Student: An arginine sits in a loop of this site, flanked by two histidines. It belongs to an FHA domain-containing protein from Corynebacterium, and the binder is an antibody Fv, numbered sequentially along each chain.

The target sequence is: MQRELHLISPAGNSIIVRPGQQLVAGRDGDFPLAPEDASMHRHFLRFWQQEDNWMVSNVGSFLAAELSSPRSRTNGPIRLVPQSTAAIPEGTSMLCFTTPSGSYELTVTRSQP

The starting binder is: VH: QVQLLESGAELARPGASVKLSCKASGYTFTDSNMQWVRQRPGQGLEWIGAIRLFTGVIRYSQKFKGKATLTADTSSSTASMQLSSLASEDSAVYYCARENLIVDYWGQGTSVTVSS VL: DIQMTQSPSSLSASLGGKVTITCKANQDIMRELAWYQHKPGKGPRLLIYYASNLHSGISSRFSGSGSGRDYSFSISNLEPEDAATYYCLQESNYPLTFGGGTKLEIK

Tutor: That arginine is the target's R42, between H41 and H43. Every structure and binding change here is a computed prediction, and none is confirmed by measurement. Binder residues carry VH or VL, and all others belong to the target.

Student: VH N33, in CDR-H1, only grazes R42 and H43. Can you tell me whether VH N33->Y damages the interface?

Tutor: No, predicted binding holds, and the parent sequence stays. The tyrosine hydrogen-bonds to D28, but VH R52 loses its bond to that residue's backbone, so the exchange may cancel out.

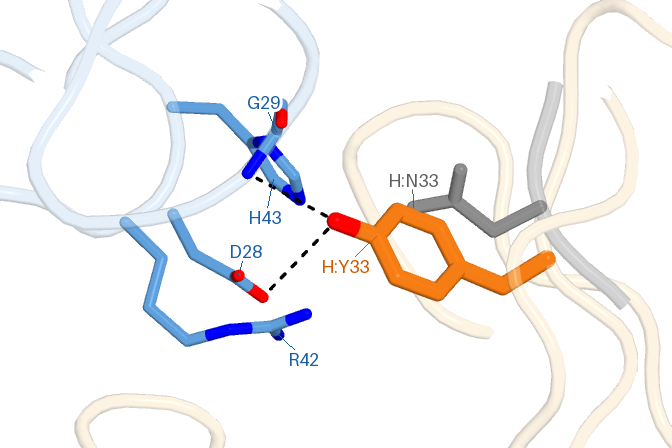
VH N33->Y beside target D28, G29, R42 and H43, with the old side chain gray, the new one orange and target residues blue. Throughout, dashed lines are the polar contacts of just the one model drawn; only those that persist from model to model count as bonds in the text.

Student: VL Y50, in CDR-L2, hydrogen-bonds to the V59 backbone and rests against G60 and S61. Hypothetically, would VL Y50->L make binding worse or better?

Tutor: Neither, in the model, so it is not kept. Leucine merely brushes S61 and Q83, which suggests that the tyrosine's contacts are dispensable.

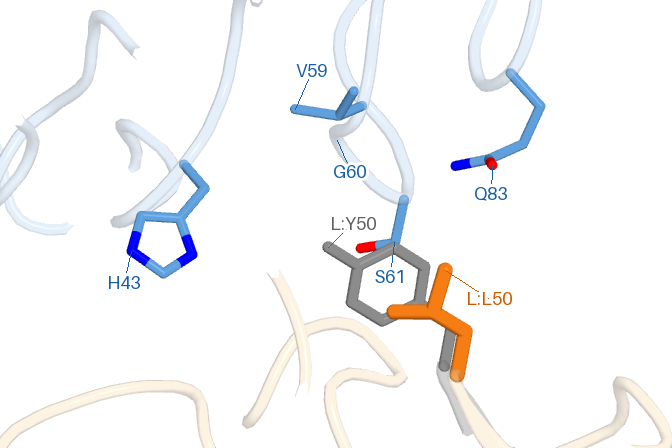
VL Y50->L with target V59, G60, S61 and Q83.

Student: VH F54, in CDR-H2, lies against L23 and D30, and VL L96, in CDR-L3, skims R42. If VH F54->T, VL L96->V and VL Y50->W were made together, would binding suffer?

Tutor: Yes, it is predicted to suffer, and all are dropped. Threonine hydrogen-bonds to D30 and tryptophan covers V59 through S61 plus Q83, while valine falls short of the target. No single change can be blamed.

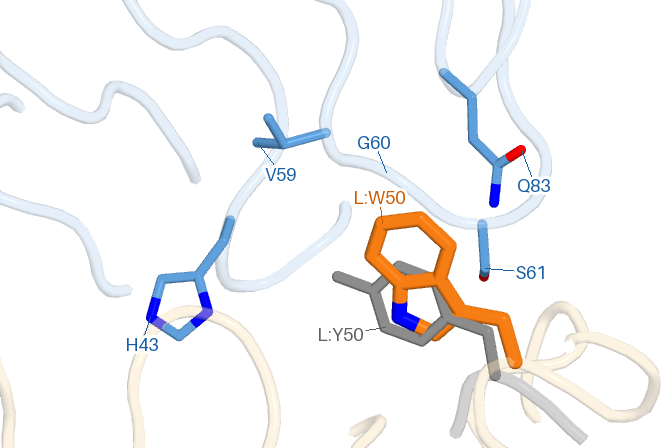
VL Y50->W with target V59, G60, S61 and Q83.

Student: Could VH N33->Y together with VL L96->F boost affinity? Both old residues have only a glancing contact with R42.

Tutor: Yes, the model favors the pair, which becomes the parent sequence. VL F96 packs against R42, VH Y33 hydrogen-bonds to D28, H43 and the G29 backbone, and VL Y94 gains a bond to D28. The tyrosine alone was neutral, so the phenylalanine seems to make the difference, perhaps in cooperation with it. Aromatic rings suit arginine's flat, charged end.

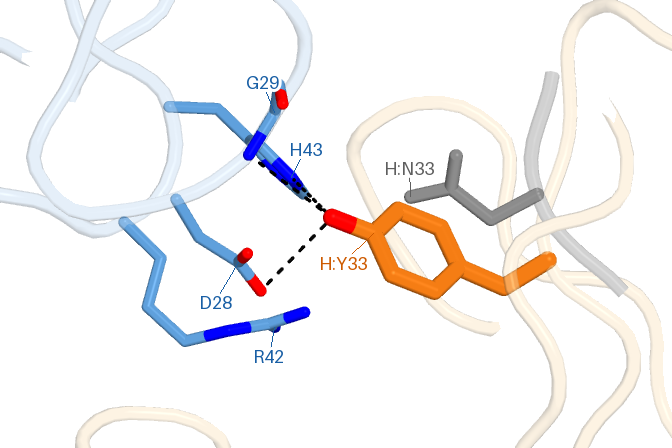
VH N33->Y with target D28, G29, R42 and H43.

Student: VH D31, in CDR-H1, now hardly reaches Q22. Does VH D31->L harm the interface?

Tutor: No, binding likely holds in the prediction, and the aspartate stays. Leucine is just as loosely engaged with Q22, so this position probably contributes little.

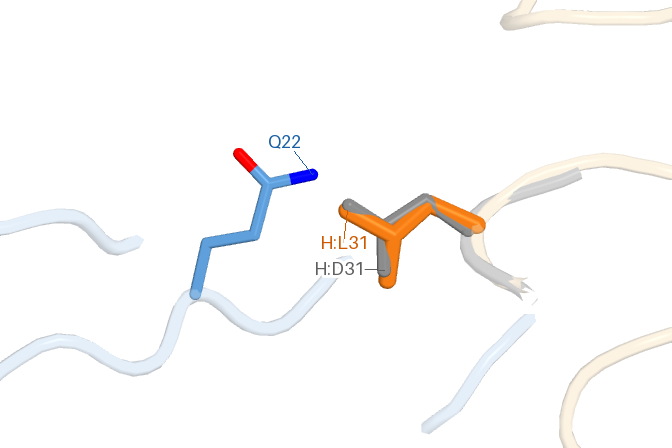
VH D31->L with target Q22.

Student: VH E99, in CDR-H3, forms a salt bridge with R42. Would VH E99->D make the binder worse or better?

Tutor: Much worse, by prediction, so glutamate stays. Aspartate still forms the salt bridge, and the contacts do not explain the loss. Possibly a side chain one carbon shorter reaches R42 only with strain.

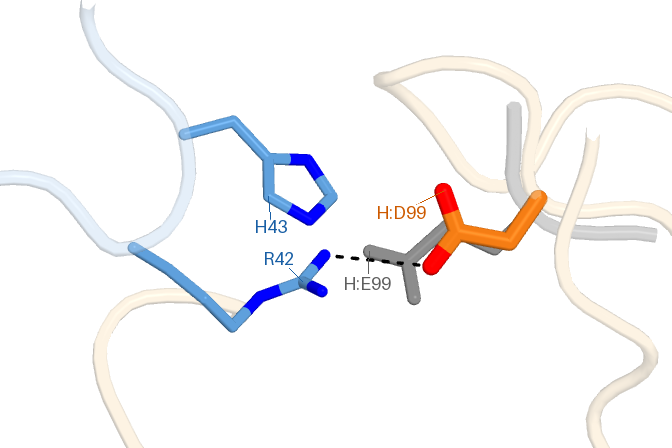
VH E99->D with target R42 and H43.

Student: VL Y49 is a framework residue that just brushes Q83. If VL Y49->A were made, would binding suffer?

Tutor: Yes, computed binding falls, and the change is discarded. Alanine makes no lasting contact, and neighboring VL Y50 comes away from G60. The ring may support the loop more than it grips the target.

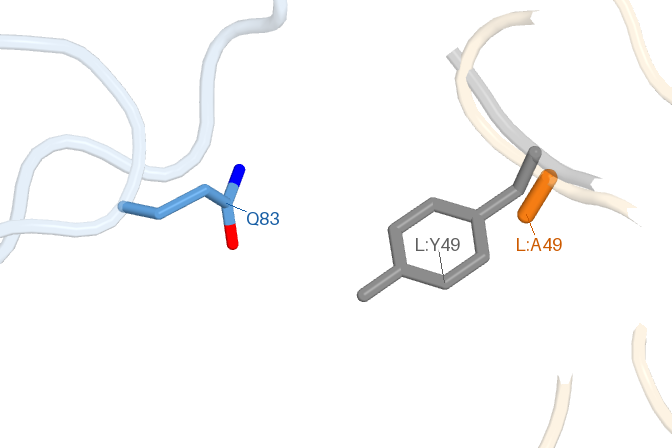
VL Y49->A with target Q83.

Student: VH Y33 bonds to D28, G29 and H43, VH E99 pairs with R42, and VL Y94, in CDR-L3, bonds to D28 and R42. Could VH Y33->W, VH E99->I and VL Y94->E together boost binding?

Tutor: No, they are predicted to reduce it sharply, so the parent sequence stands. Tryptophan and isoleucine find no stable contact, and the new glutamate sits near the like-charged D28. Dismantling the polar network around D28 and R42 is the likely cause, though the shares cannot be separated.

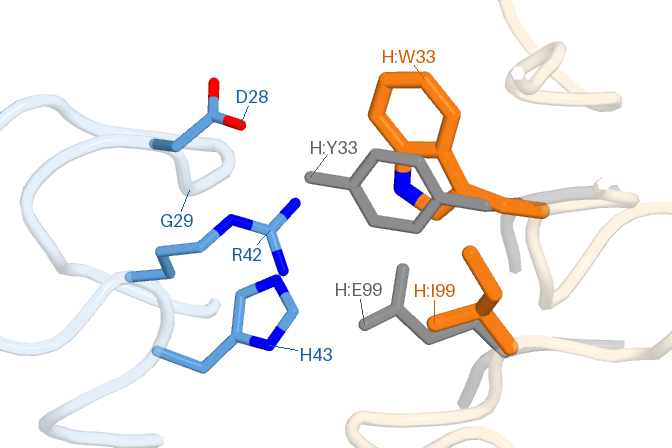
VH Y33->W and VH E99->I with target D28, G29, R42 and H43.

Student: In the current parent sequence, VH F54 has no persistent target contact. Does VH F54->R damage the interface?

Tutor: No, it is expected to benefit binding, and it is carried forward. Arginine lies along D30 and forms a salt bridge with it. A long, positive side chain plausibly suits this acidic loop better than an idle ring.

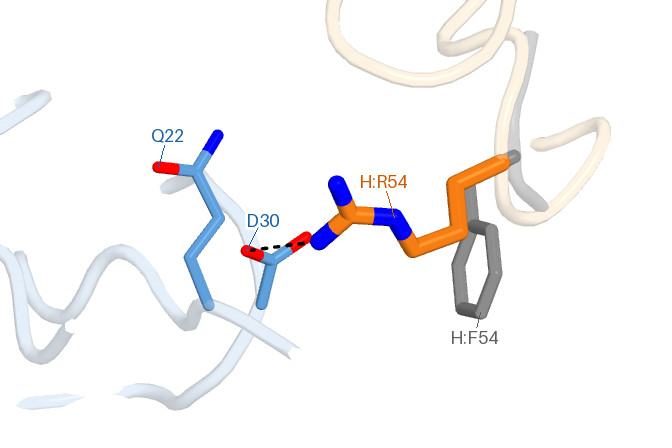
VH F54->R with target Q22 and D30.

Student: VL Y50 still bonds to the V59 backbone and covers V59 through S61. Hypothetically, is VL Y50->R worse or better?

Tutor: Neither, as modelled, so tyrosine remains. Arginine keeps the backbone bond but loses the packing. Elsewhere, VH gains contacts with Q22 and G29 while VL E32 lets go of H41 and R42, perhaps an even trade.

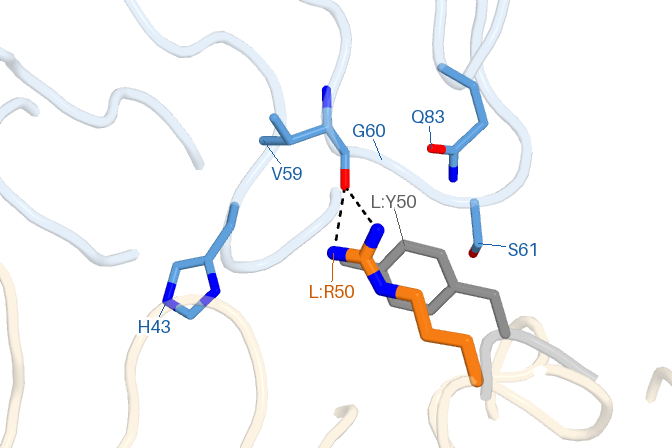
VL Y50->R with target V59, G60, S61 and Q83.

Student: VL N93, in CDR-L3, hydrogen-bonds to R27. If VL N93->D were made, would binding suffer?

Tutor: No, it is predicted to hold steady, and asparagine stays. The hydrogen bond becomes a salt bridge, but the cost of pulling water off a charged group may consume the gain.

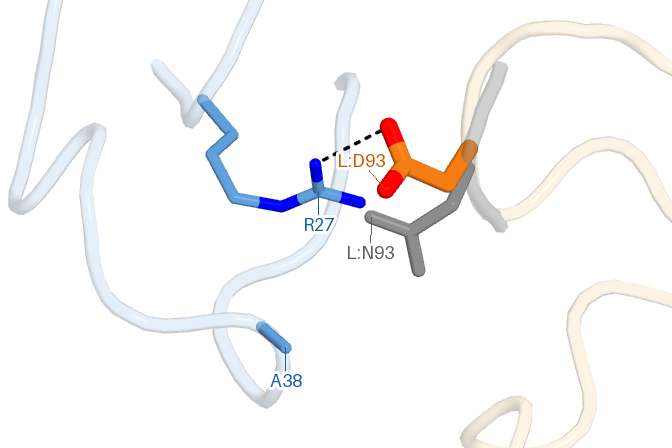
VL N93->D with target R27 and A38.

Student: VH R54 pairs with D30. VL M30, in CDR-L1, touches S39, F62, L63 and P100, and its backbone bonds to S61. Could VH R54->F with VL M30->F boost binding?

Tutor: No, predicted binding declines, and neither is kept. VH F54 touches D30 without a salt bridge, and VL F30 keeps S39, S61 and F62 but loses L63 and P100. Undoing the earlier gain at VH 54 could account for this, so the effect of VL F30 is unclear.

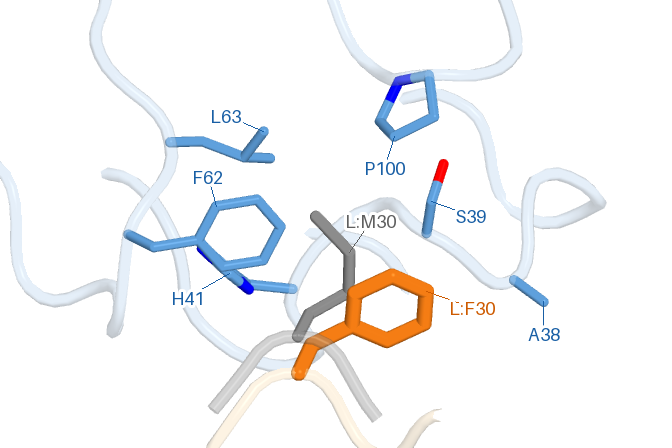
VL M30->F with target S39, F62, L63 and P100.

Student: VH L101, in CDR-H3, nestles against V24, H43 and V59, with a backbone bond to H43. VH D31 grazes Q22, and VH R54 holds D30. Do VH D31->I, VH R54->Y and VH L101->N together damage the interface?

Tutor: Yes, predicted binding suffers badly, and they are dropped. The model finds no reliable way to place this variant, so its contacts are unknown. Losing a salt bridge and putting a polar group against two valines are both plausible causes.

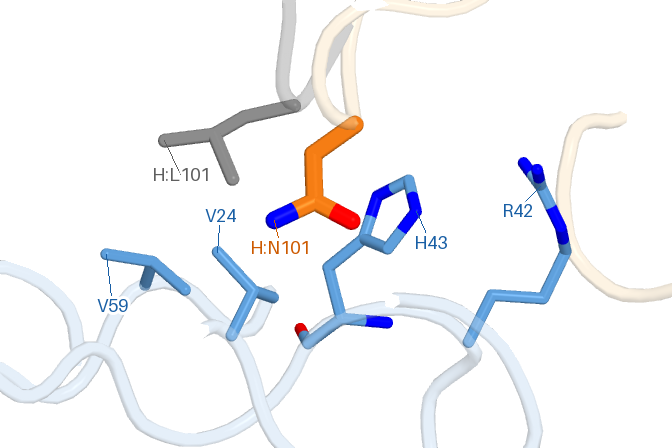
VH L101->N, laid onto the earlier design's pose, with target V24, R42, H43 and V59.

Student: VL Y50 covers V59 through S61, VL Y94 bonds to D28 and R42, and VL F96 leans on R42. Would VL Y50->V, VL Y94->E and VL F96->Y together be worse or better?

Tutor: Far worse in the prediction, again without a trustworthy bound arrangement, so the parent sequence stands. VL Y94->E has now appeared in two steps with large losses, which makes an acid near D28 suspect, but it is never tested alone.

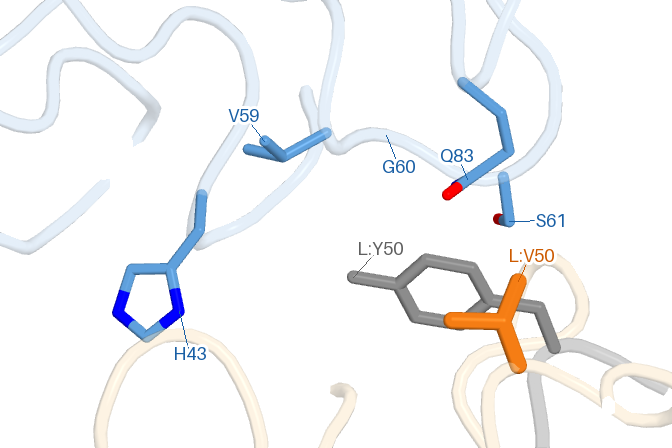
VL Y50->V with target V59, G60, S61 and Q83.

Student: If only VH L101->G were made, at the leucine touching V24, H43 and V59, would binding suffer?

Tutor: Yes, the computed loss is large, and leucine stays. Glycine scarcely reaches H43 and leaves both valines uncovered. Hydrophobic packing here probably anchors the interface, although glycine may also loosen the loop.

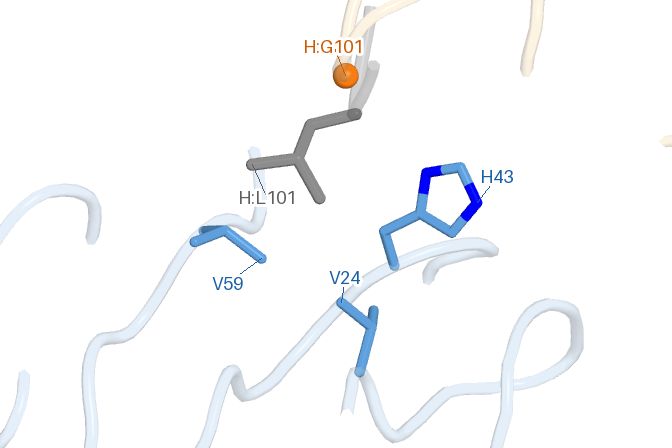
VH L101->G with target V24, H43 and V59.

Student: VL M30 touches S39, F62, L63 and P100, VL Y50 covers V59 through S61, and the backbone of VL S92, in CDR-L3, bonds to R27. Could VL M30->R, VL Y50->R and VL S92->D together boost binding?

Tutor: Yes, predicted binding improves, giving a new parent sequence. VL R30 hydrogen-bonds to the backbones of A38, S39 and M40 and packs against S39 and F62, despite the nearby positive R27. VL R50 bonds to the V59 backbone, and VL D92 keeps the backbone bond to R27. VL Y50->R alone was neutral, so the gain probably involves one or both of the others. Arginine suits exposed backbone carbonyls, and the aspartate may ease the local positive charge.

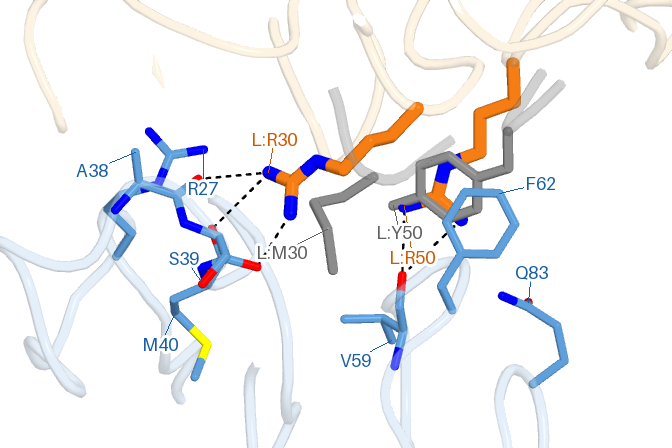
VL M30->R and VL Y50->R with target R27, A38, S39, M40, V59 and F62.

Student: Which design comes out best overall?

Tutor: That last one, which has a confidently modelled interface and is predicted to bind far better than the start. It carries VH N33->Y and F54->R, and VL M30->R, Y50->R, S92->D and L96->F.

Its sequence is: VH: QVQLLESGAELARPGASVKLSCKASGYTFTDSYMQWVRQRPGQGLEWIGAIRLRTGVIRYSQKFKGKATLTADTSSSTASMQLSSLASEDSAVYYCARENLIVDYWGQGTSVTVSS VL: DIQMTQSPSSLSASLGGKVTITCKANQDIRRELAWYQHKPGKGPRLLIYRASNLHSGISSRFSGSGSGRDYSFSISNLEPEDAATYYCLQEDNYPFTFGGGTKLEIK

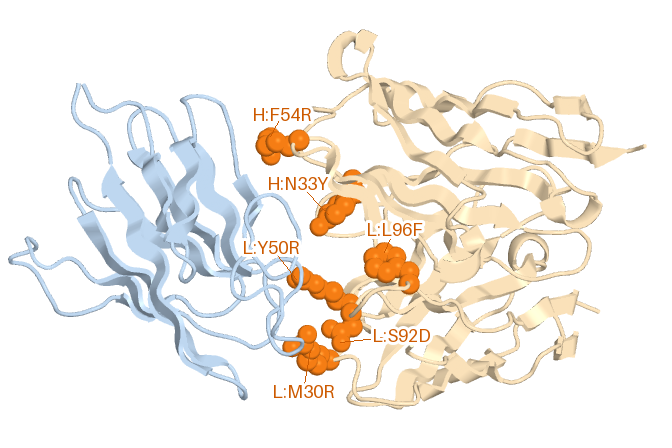
The final complex, with the target pale blue, the binder pale orange and side chains that differ from the start as orange spheres.

Student: What does this target want from a binder?

Tutor: The predictions favor meeting R42 with a glutamate at VH 99 and an aromatic ring at VL 96, with tyrosines at VH 33 and VL 94 linking to D28. They favor leucine at VH 101 against V24, H43 and V59, and arginine at VH 54 for D30. Arginine at VL 30 fits the backbone from A38 to M40, though its benefit is seen only in combination. VH 31, VL 50 and VL 93 tolerate the single changes tried.

They argue against shortening VH E99, stripping the side chain from VH L101 or VL Y49 and, less certainly, placing an acid beside D28.